# Fitting a minibinder to a bacterial DUF433 protein

This site on a bacterial DUF433 domain-containing protein mixes aromatic and aliphatic side chains with charges of both signs. A binder has to cover the nonpolar parts while giving suitable partners to the charged groups it takes out of water. The candidate here is a helical minibinder of 71 residues. Every structure and outcome below is computed, and none comes from a measurement.

Target sequence: MATAIDIGTLITQSPEVCDGRPRVAGTGVTVMRIAGWHRLGSNPEEIARKTGLTLAQIHAALAYYHANQETIDSDLDHEASEYDRLANEHRPKQR

Starting binder: PSEEEETVRRLVEEHGVSEEDAREIWQTYLAVIEELVRRGMSREDAEDRLTFEQFIPIMLRKLREDREAAQ

In silico complex, binder last:
């Protein structure tokens, strides 16, 4: 029979999905995306509205993020550098 | 109103940028998304990996740097 949700099952990863990055189970939303919104100052209710996820899913992702913060922050910073470079390369000429 | 004009209005209201800067933010985001698509990403995946909300502070910093360099 169904039991109480094991919150550890709300976050999953597999090598063939999202490049093996941790994600909310059953979705394509990675912990990294949720952590990105969190770092921008969004609270869990705002993140739920933006993603369509439940508060349980959001809080599980944030707990995972905080438990693995050094690695995930490093990945976010690397992504930001890549997007910063792409932004510089693609700014409109008429500017 | 067009998606661009709606986005520009929102950026002006929420971030206090000029309409010109708001248009640059939106246009640059679209160009970066198109580059990710050109590199083989689906558009849905590109927009999931780089949301507009995450892109805004990148551009706000660049626009500030532009103003400081022009002084």
């Amino acid at each position: 029979m169904a039991t109480a949700i094991d919150i550890g099952t709300l976050i999953t990863q597999s090598p063939e999905v999202c490049d093996g990055r941790p994600r909310v189970a059953g979705t394509g939303v990675t912990v990294m995306r949720i952590a990105g919104w969190h770092r921008l100052g969004s609270n869990p209710e705002e993140i739920a509205r933006k993603t369509g996820l439940t508060l349980a899913q959001i809080h599980a992702a944030l707990a995972y993020y905080h438990a693995n913060q050094e690695t995930i922050d490093s990945d976010l910073d690397h992504e930001a550098s890549e997007y910063d470079r792409l932004a510089n390369e693609h700014r409109p000429k008429q500017r | 109103p067009s998606e661009e004009e709606e986005t520009v209005r929102r950026l002006v209201e929420e971030h206090g940028v000029s309409e010109e800067d708001a248009r640059e933010i939106w246009q640059t985001y679209l160009a970066v998304i198109e580059e990710l698509v050109r590199r083989g990403m689906s558009r849905e995946d590109a927009e999931d990996r780089l949301t507009f909300e995450q892109f805004i502070p990148i551009m706000l910093r660049k626009l500030r740097e532009d103003r400081e360099a022009a002084q």

At the start, binder helix 2 lies against the target's L86, A87, H90, R91 and P92. Helix 3 reaches target R33 and E79, the following loop touches target Y83, and helix 4 meets target W37 and the stretch from D84 to R91. All replacements are in the binder, and each mutant is compared with the best design so far.

## 1. E20D

E20D shortens an acidic side chain in helix 2, and predicted affinity is essentially unchanged. Neither residue keeps a stable contact with the target, so the length probably matters little. The starting design stays.

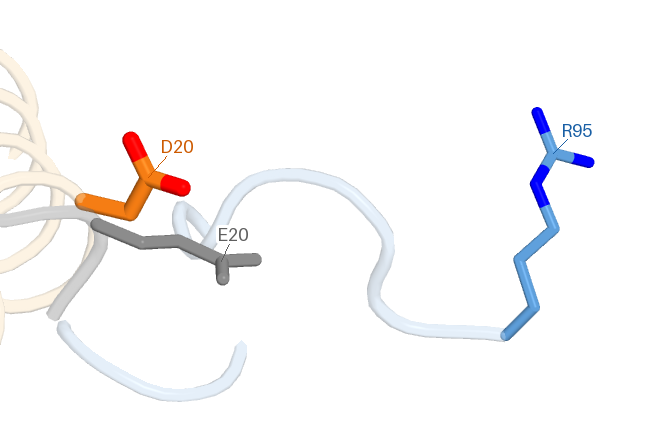
E20D near target R95, with the old side chain in gray, the new one in orange and the target in blue. Each close-up shows one of several predicted models, with close polar atoms joined by dashes; the description keeps to bonds found in a majority of the models.

## 2. E53D

E53D shortens an acidic side chain in helix 4, and the modelled interface improves. The glutamate only rests against target W37. Aspartate keeps that contact, hydrogen-bonds to W37 and forms a salt bridge with target K50. Elsewhere, binder K62 gains contact with target R91.

The shorter side chain seems to put its carboxylate where both the indole NH and the lysine can reach it. E53D is carried forward.

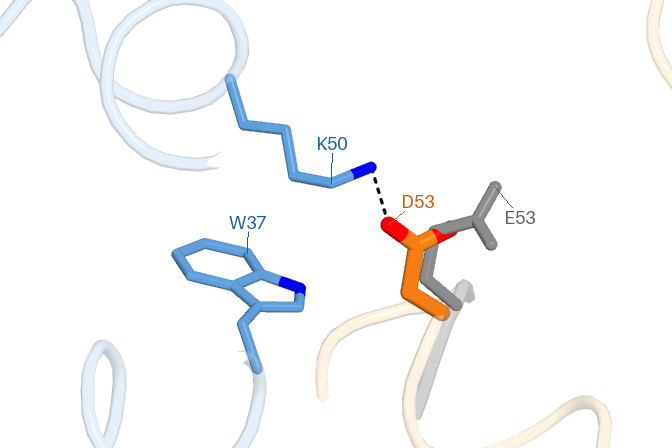
E53D beside target W37 and K50.

## 3. K62W

With K62W in helix 4, predicted affinity falls sharply. The lysine lies along target D84, A87, N88 and R91, making a salt bridge to D84 and a hydrogen bond to N88. The mutant cannot be placed reliably on the target, so its contacts are unknown. A broad, neutral indole is plausibly a poor substitute for a slender chain with a charged tip.

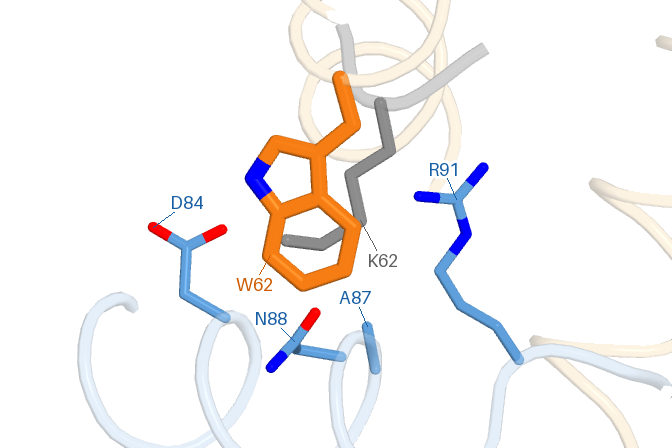
K62W with target D84, A87, N88 and R91.

## 4. L50F/K62W

L50F/K62W combines a phenylalanine in the loop with the helix 4 tryptophan and greatly underperforms in silico. Beforehand, binder L50 touches target Y83 and binder K62 holds its polar contacts; afterwards, no dependable binding geometry emerges. K62W alone does comparable harm, so this says little about L50F.

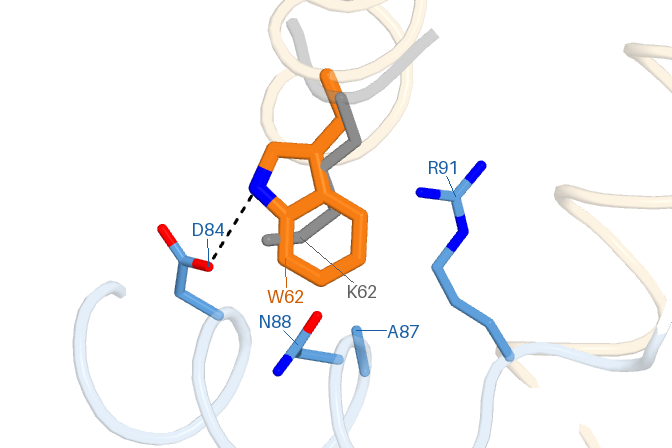
The K62W replacement of this pair, with target D84, A87, N88 and R91.

## 5. E47G

E47G removes a side chain from helix 3 and leaves the modelled interface about as good as before. Neither residue engages the target consistently. Glycine often destabilizes helices, but no clear cost appears here. The best design so far still carries only E53D.

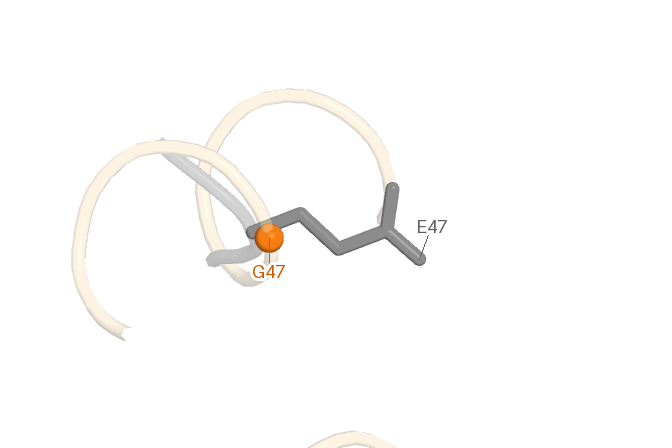
E47G, with no target residue close enough to be drawn.

## 6. D66A

D66A, in helix 4, makes the design less likely to bind, by the model. The aspartate pairs with target R91, whereas alanine finds no lasting partner. Binder K62 also loses R91, and binder D53 loses its packing and hydrogen bond with target W37, although binder I58 gains target A80. The salt bridge may help seat the whole helix, and D66 is retained.

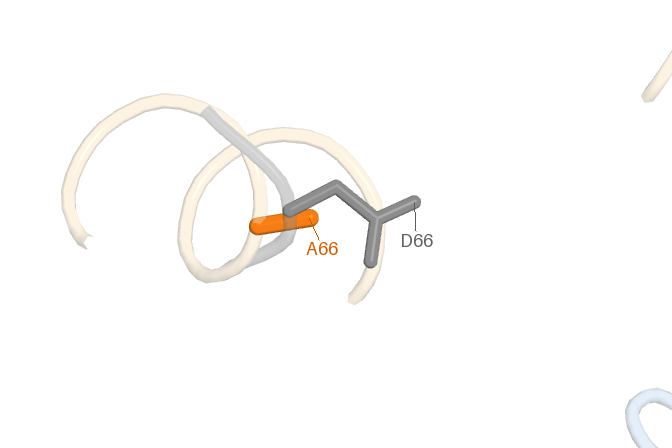
D66A, with the old binder laid onto the new pose and no target residue near enough to draw.

## 7. T28L

T28L places a larger, nonpolar residue in helix 2, and the modelled interface deteriorates severely. Threonine fits against target A87 and R91, while the leucine mutant has no trustworthy docked arrangement. Crowding is a reasonable guess, since packing against an alanine usually brings helices close together.

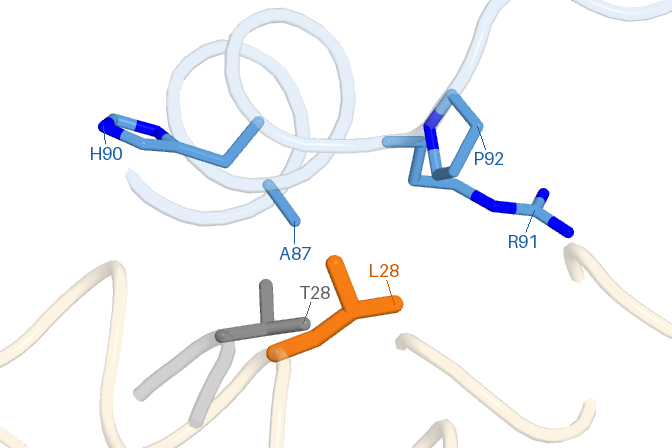
T28L with target A87, H90, R91 and P92.

## 8. A31G/L50F

A31G/L50F trims helix 2 and enlarges the loop residue, and it outperforms the best design so far by a wide margin in silico. Leucine touches only target Y83, but phenylalanine spreads over target E79, A80 and Y83. The alanine rests on target H90, which glycine only grazes.

Target Y83 also gains packing from binder V32 and L36 and a hydrogen bond from the backbone of binder A46, while binder K62 loses target A87. Better enclosure of the tyrosine is the likely benefit. The new ring could provide it, or glycine could let helix 2 settle differently, so neither replacement gets sole credit. Both are carried forward with E53D.

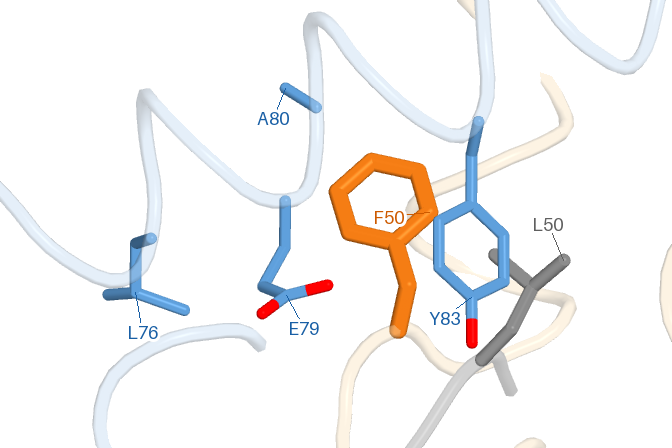
The L50F replacement with target L76, E79, A80 and Y83.

## 9. T51Y/K62W

T51Y/K62W puts large aromatics in the loop and helix 4, and predicted affinity falls steeply. Tyrosine touches target R33 and W37, as threonine does. Tryptophan lies against target A87 and R91 but lacks the lysine's bonds to target D84 and N88. The binder shifts, and its L36 leaves target Y83. The lost polar contacts probably contribute, though either replacement could be costly.

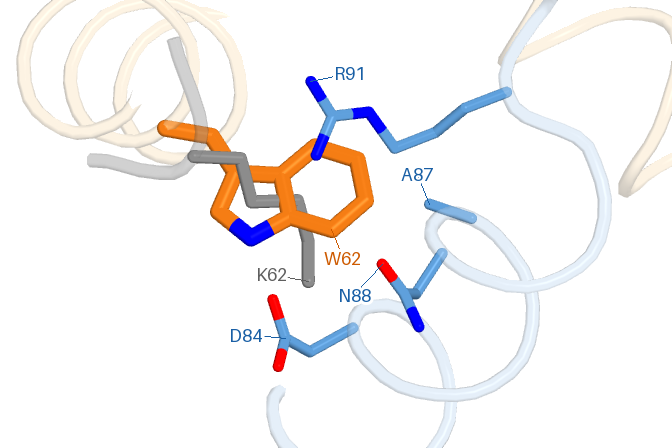
K62W from this mutant, among target D84, A87, N88 and R91.

## 10. D45E/K62W

D45E/K62W, which changes helices 3 and 4, is far less likely to bind, by the model. Binder D45 ordinarily pairs with target R21 while sitting near the like-charged target D19, and binder K62 bonds to target D84 and N88. The mutant's placement is too uncertain to read contacts from, and the effect of D45E cannot be separated from that of the tryptophan.

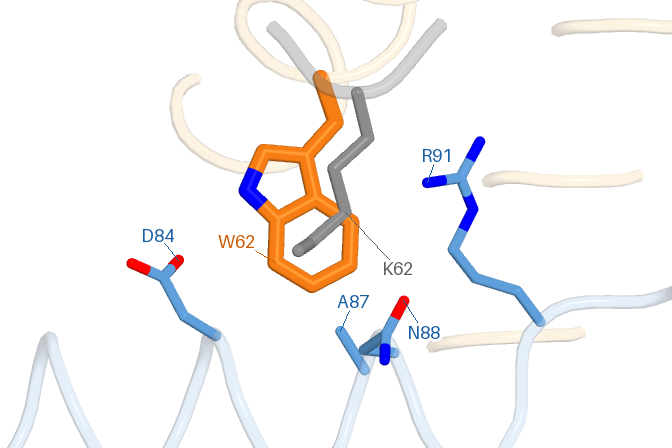
The K62W site with target D84, A87, N88 and R91.

## 11. I25G/Q54R

With I25G in helix 2 and Q54R in helix 4, the modelled interface deteriorates greatly. Glutamine lies against target G36 and L40. Arginine instead reaches target L76, hydrogen-bonds to its backbone and pairs with target E79. Binder L36 loses target Y83, and binder D45 loses its salt bridge to target R21. Position 25 has no regular target contact either way, though glycine there might weaken the binder's own fold.

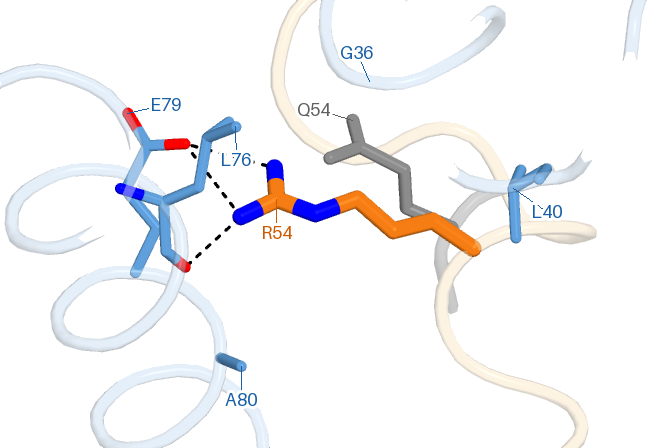
Q54R with target G36, L40, L76, E79 and A80.

## 12. T51Y

The loop replacement T51Y, on its own, underperforms badly in silico. Tyrosine keeps the threonine's contacts with target R33 and W37 and even adds a hydrogen bond to R33, so the local contacts do not explain the result.

Farther away, some contacts form, but binder V32, L36 and D45 lose their respective interactions with target Y83, L86 and R21. Accommodating the larger ring may disturb the rest of the interface.

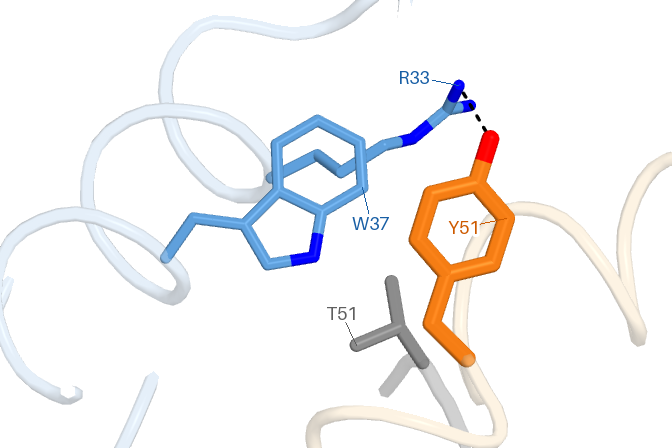
T51Y beside target R33 and W37.

## 13. Q54R

When Q54R in helix 4 is the only replacement, predicted affinity falls a long way. Arginine again leaves target G36 and L40 for the backbone of L76 and a salt bridge with E79, and it also touches target Y83. That tyrosine gains binder R49 and I58 but loses binder V32, L36 and A46. The new salt bridge apparently cannot make up for this rearrangement, and the harm does not require I25G.

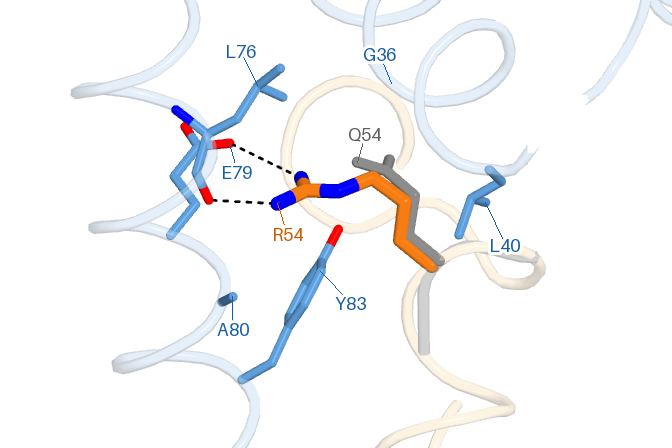
Q54R with target G36, L40, L76, E79, A80 and Y83.

## 14. T51Y/Q54R

T51Y/Q54R joins the loop and helix 4 replacements, and the design is much less likely to bind, by the model. Tyrosine stays on target R33 and W37, while arginine again turns toward target L76 and E79. Binder L36 and A46 lose target Y83, and binder D45 no longer pairs with target R21. Neither replacement compensates for the other.

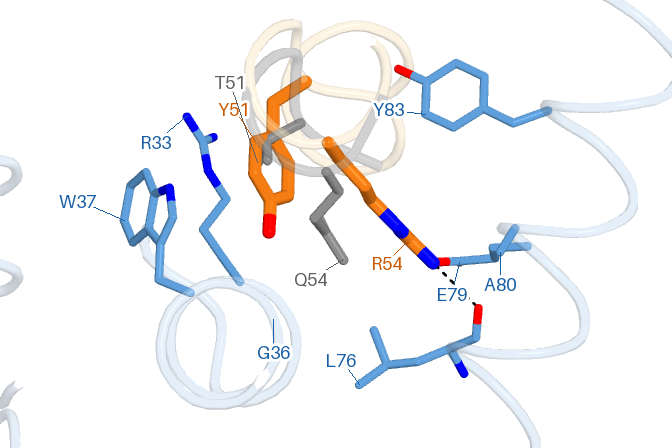
T51Y/Q54R with target R33, G36, W37, L76, E79, A80 and Y83.

## 15. K62W

K62W, now made in helix 4 of the A31G/L50F/E53D design, underperforms heavily in silico. The lysine that bonds to target D84 and N88 is gone, and no convincing complex is predicted. The added packing around target Y83 does not seem to make this position more tolerant.

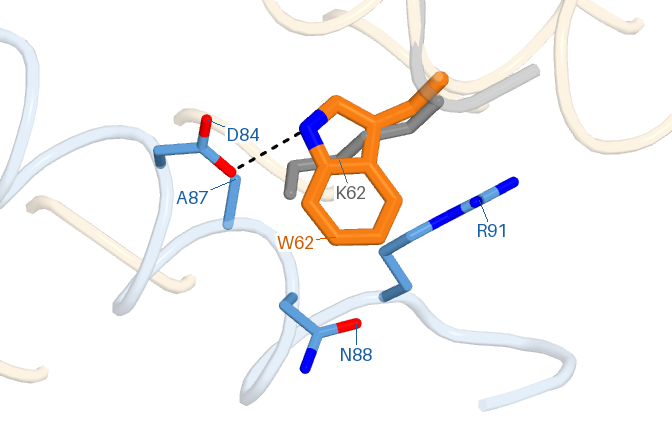
K62W alongside target D84, A87, N88 and R91.

## 16. Q27E

Q27E adds a negative charge to helix 2, and predicted affinity holds about level. Although binder Q27 touches target P92 in the starting design, it has no persistent contact in the best design so far, and glutamate makes none either. The replacement is not kept.

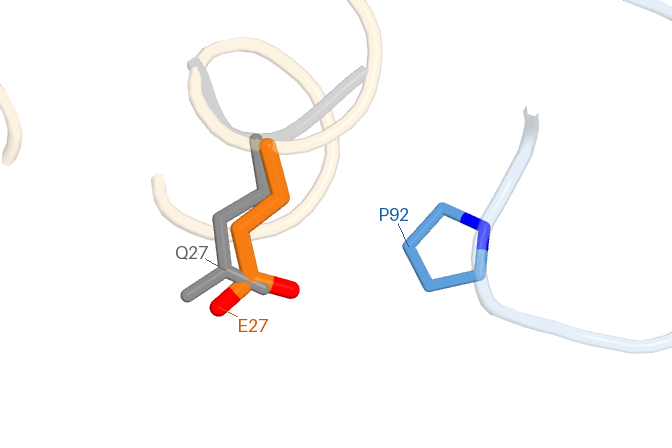
Q27E near target P92.

## 17. E35S

E35S puts a small, neutral residue in helix 2, and the modelled interface deteriorates sharply. Both side chains touch target H90, so that contact offers no explanation. However, binder V32 loses target Y83, and binder L36 loses target Y83 and L86, while helix 4 picks up contacts. The longer glutamate may help hold helix 2 in position over this nonpolar patch.

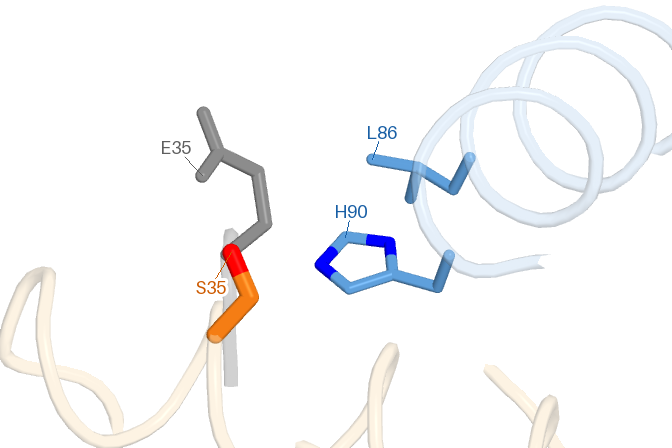
E35S with target L86 and H90.

## 18. E44W/K62R

E44W/K62R alters helices 3 and 4, and predicted affinity falls far below that of the best design so far. Glutamate only brushes target G28, whereas tryptophan lies against target C18 and G28. Arginine preserves the lysine's bonds to target D84 and N88 but brings its positive charge near target R91. Binder V32 and D48 lose packing with target H90 and R33, respectively.

Repulsion at position 62 or bulk at position 44 could be responsible, as neither replacement is tested alone.

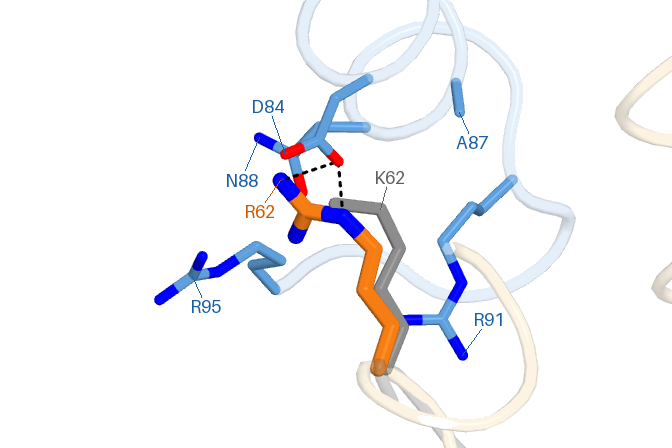
K62R with target D84, A87, N88, R91 and R95.

## 19. T28E/T51Y

T28E/T51Y replaces threonines in helix 2 and the loop, leaving the design far less likely to bind, by the model. Binder T28 contacts target A87, H90 and R91, but glutamate retains only A87. Tyrosine remains against target R33 and W37.

Binder E24 loses target R91 and P92 while binder R39 pairs with target E89, which suggests that helix 2 sits differently. T51Y is very costly alone, so the share due to T28E is unclear.

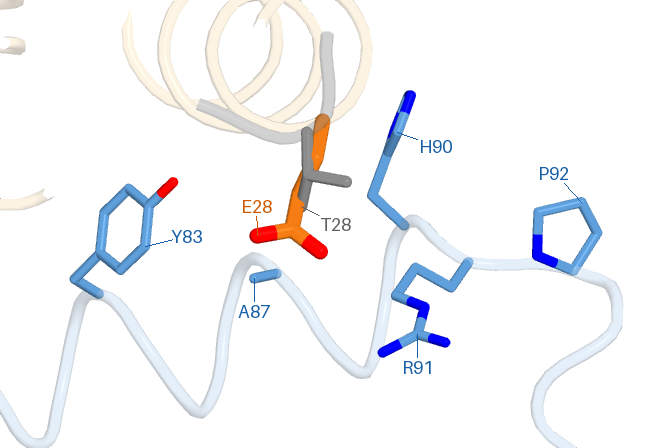
T28E with target Y83, A87, H90, R91 and P92.

## What this target wants from a binder

The best design overall is mutant 8, which carries A31G/L50F/E53D. It far outperforms the starting design in silico, and its interface is predicted with confidence.

Final binder: PSEEEETVRRLVEEHGVSEEDAREIWQTYLGVIEELVRRGMSREDAEDRFTFDQFIPIMLRKLREDREAAQ

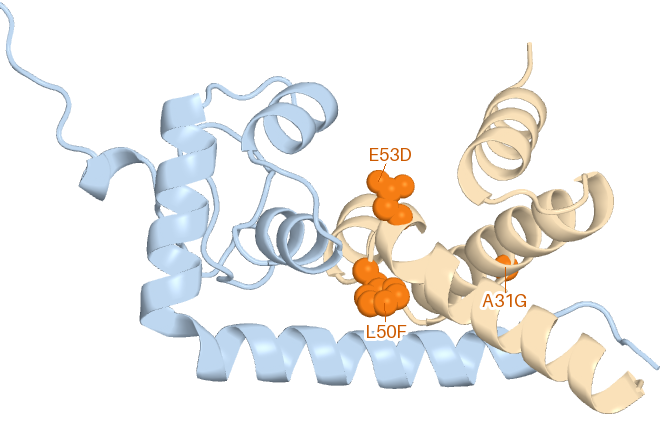
The final complex, with the target in pale blue, the binder in pale orange and side chains that differ from the start as orange spheres.

The predictions favor a nonpolar enclosure for target Y83, built from binder V32, L36, F50 and F55, with a hydrogen bond from the backbone of binder A46. The support for F50 comes together with G31. Nearby, they favor a compact threonine at binder position 28 against target A87, and glutamate at 35 against target H90.

Around this center, the predictions favor charged side chains with the appropriate reach. These are aspartate at binder position 53 for target W37 and K50, lysine at 62 for target D84 and N88, and aspartate at 66 for target R91. Modest, neutral polar residues suit positions 51 and 54, with threonine against target R33 and W37 and glutamine against target G36 and L40. The replacements tried at binder positions 20, 27 and 47 make little difference.

By the model, the replacements to avoid are T28L, E35S, T51Y, Q54R, K62W and D66A. T51Y and Q54R each add a polar bond and still lower predicted affinity sharply, so a new contact is best judged together with what happens to the packing around target Y83.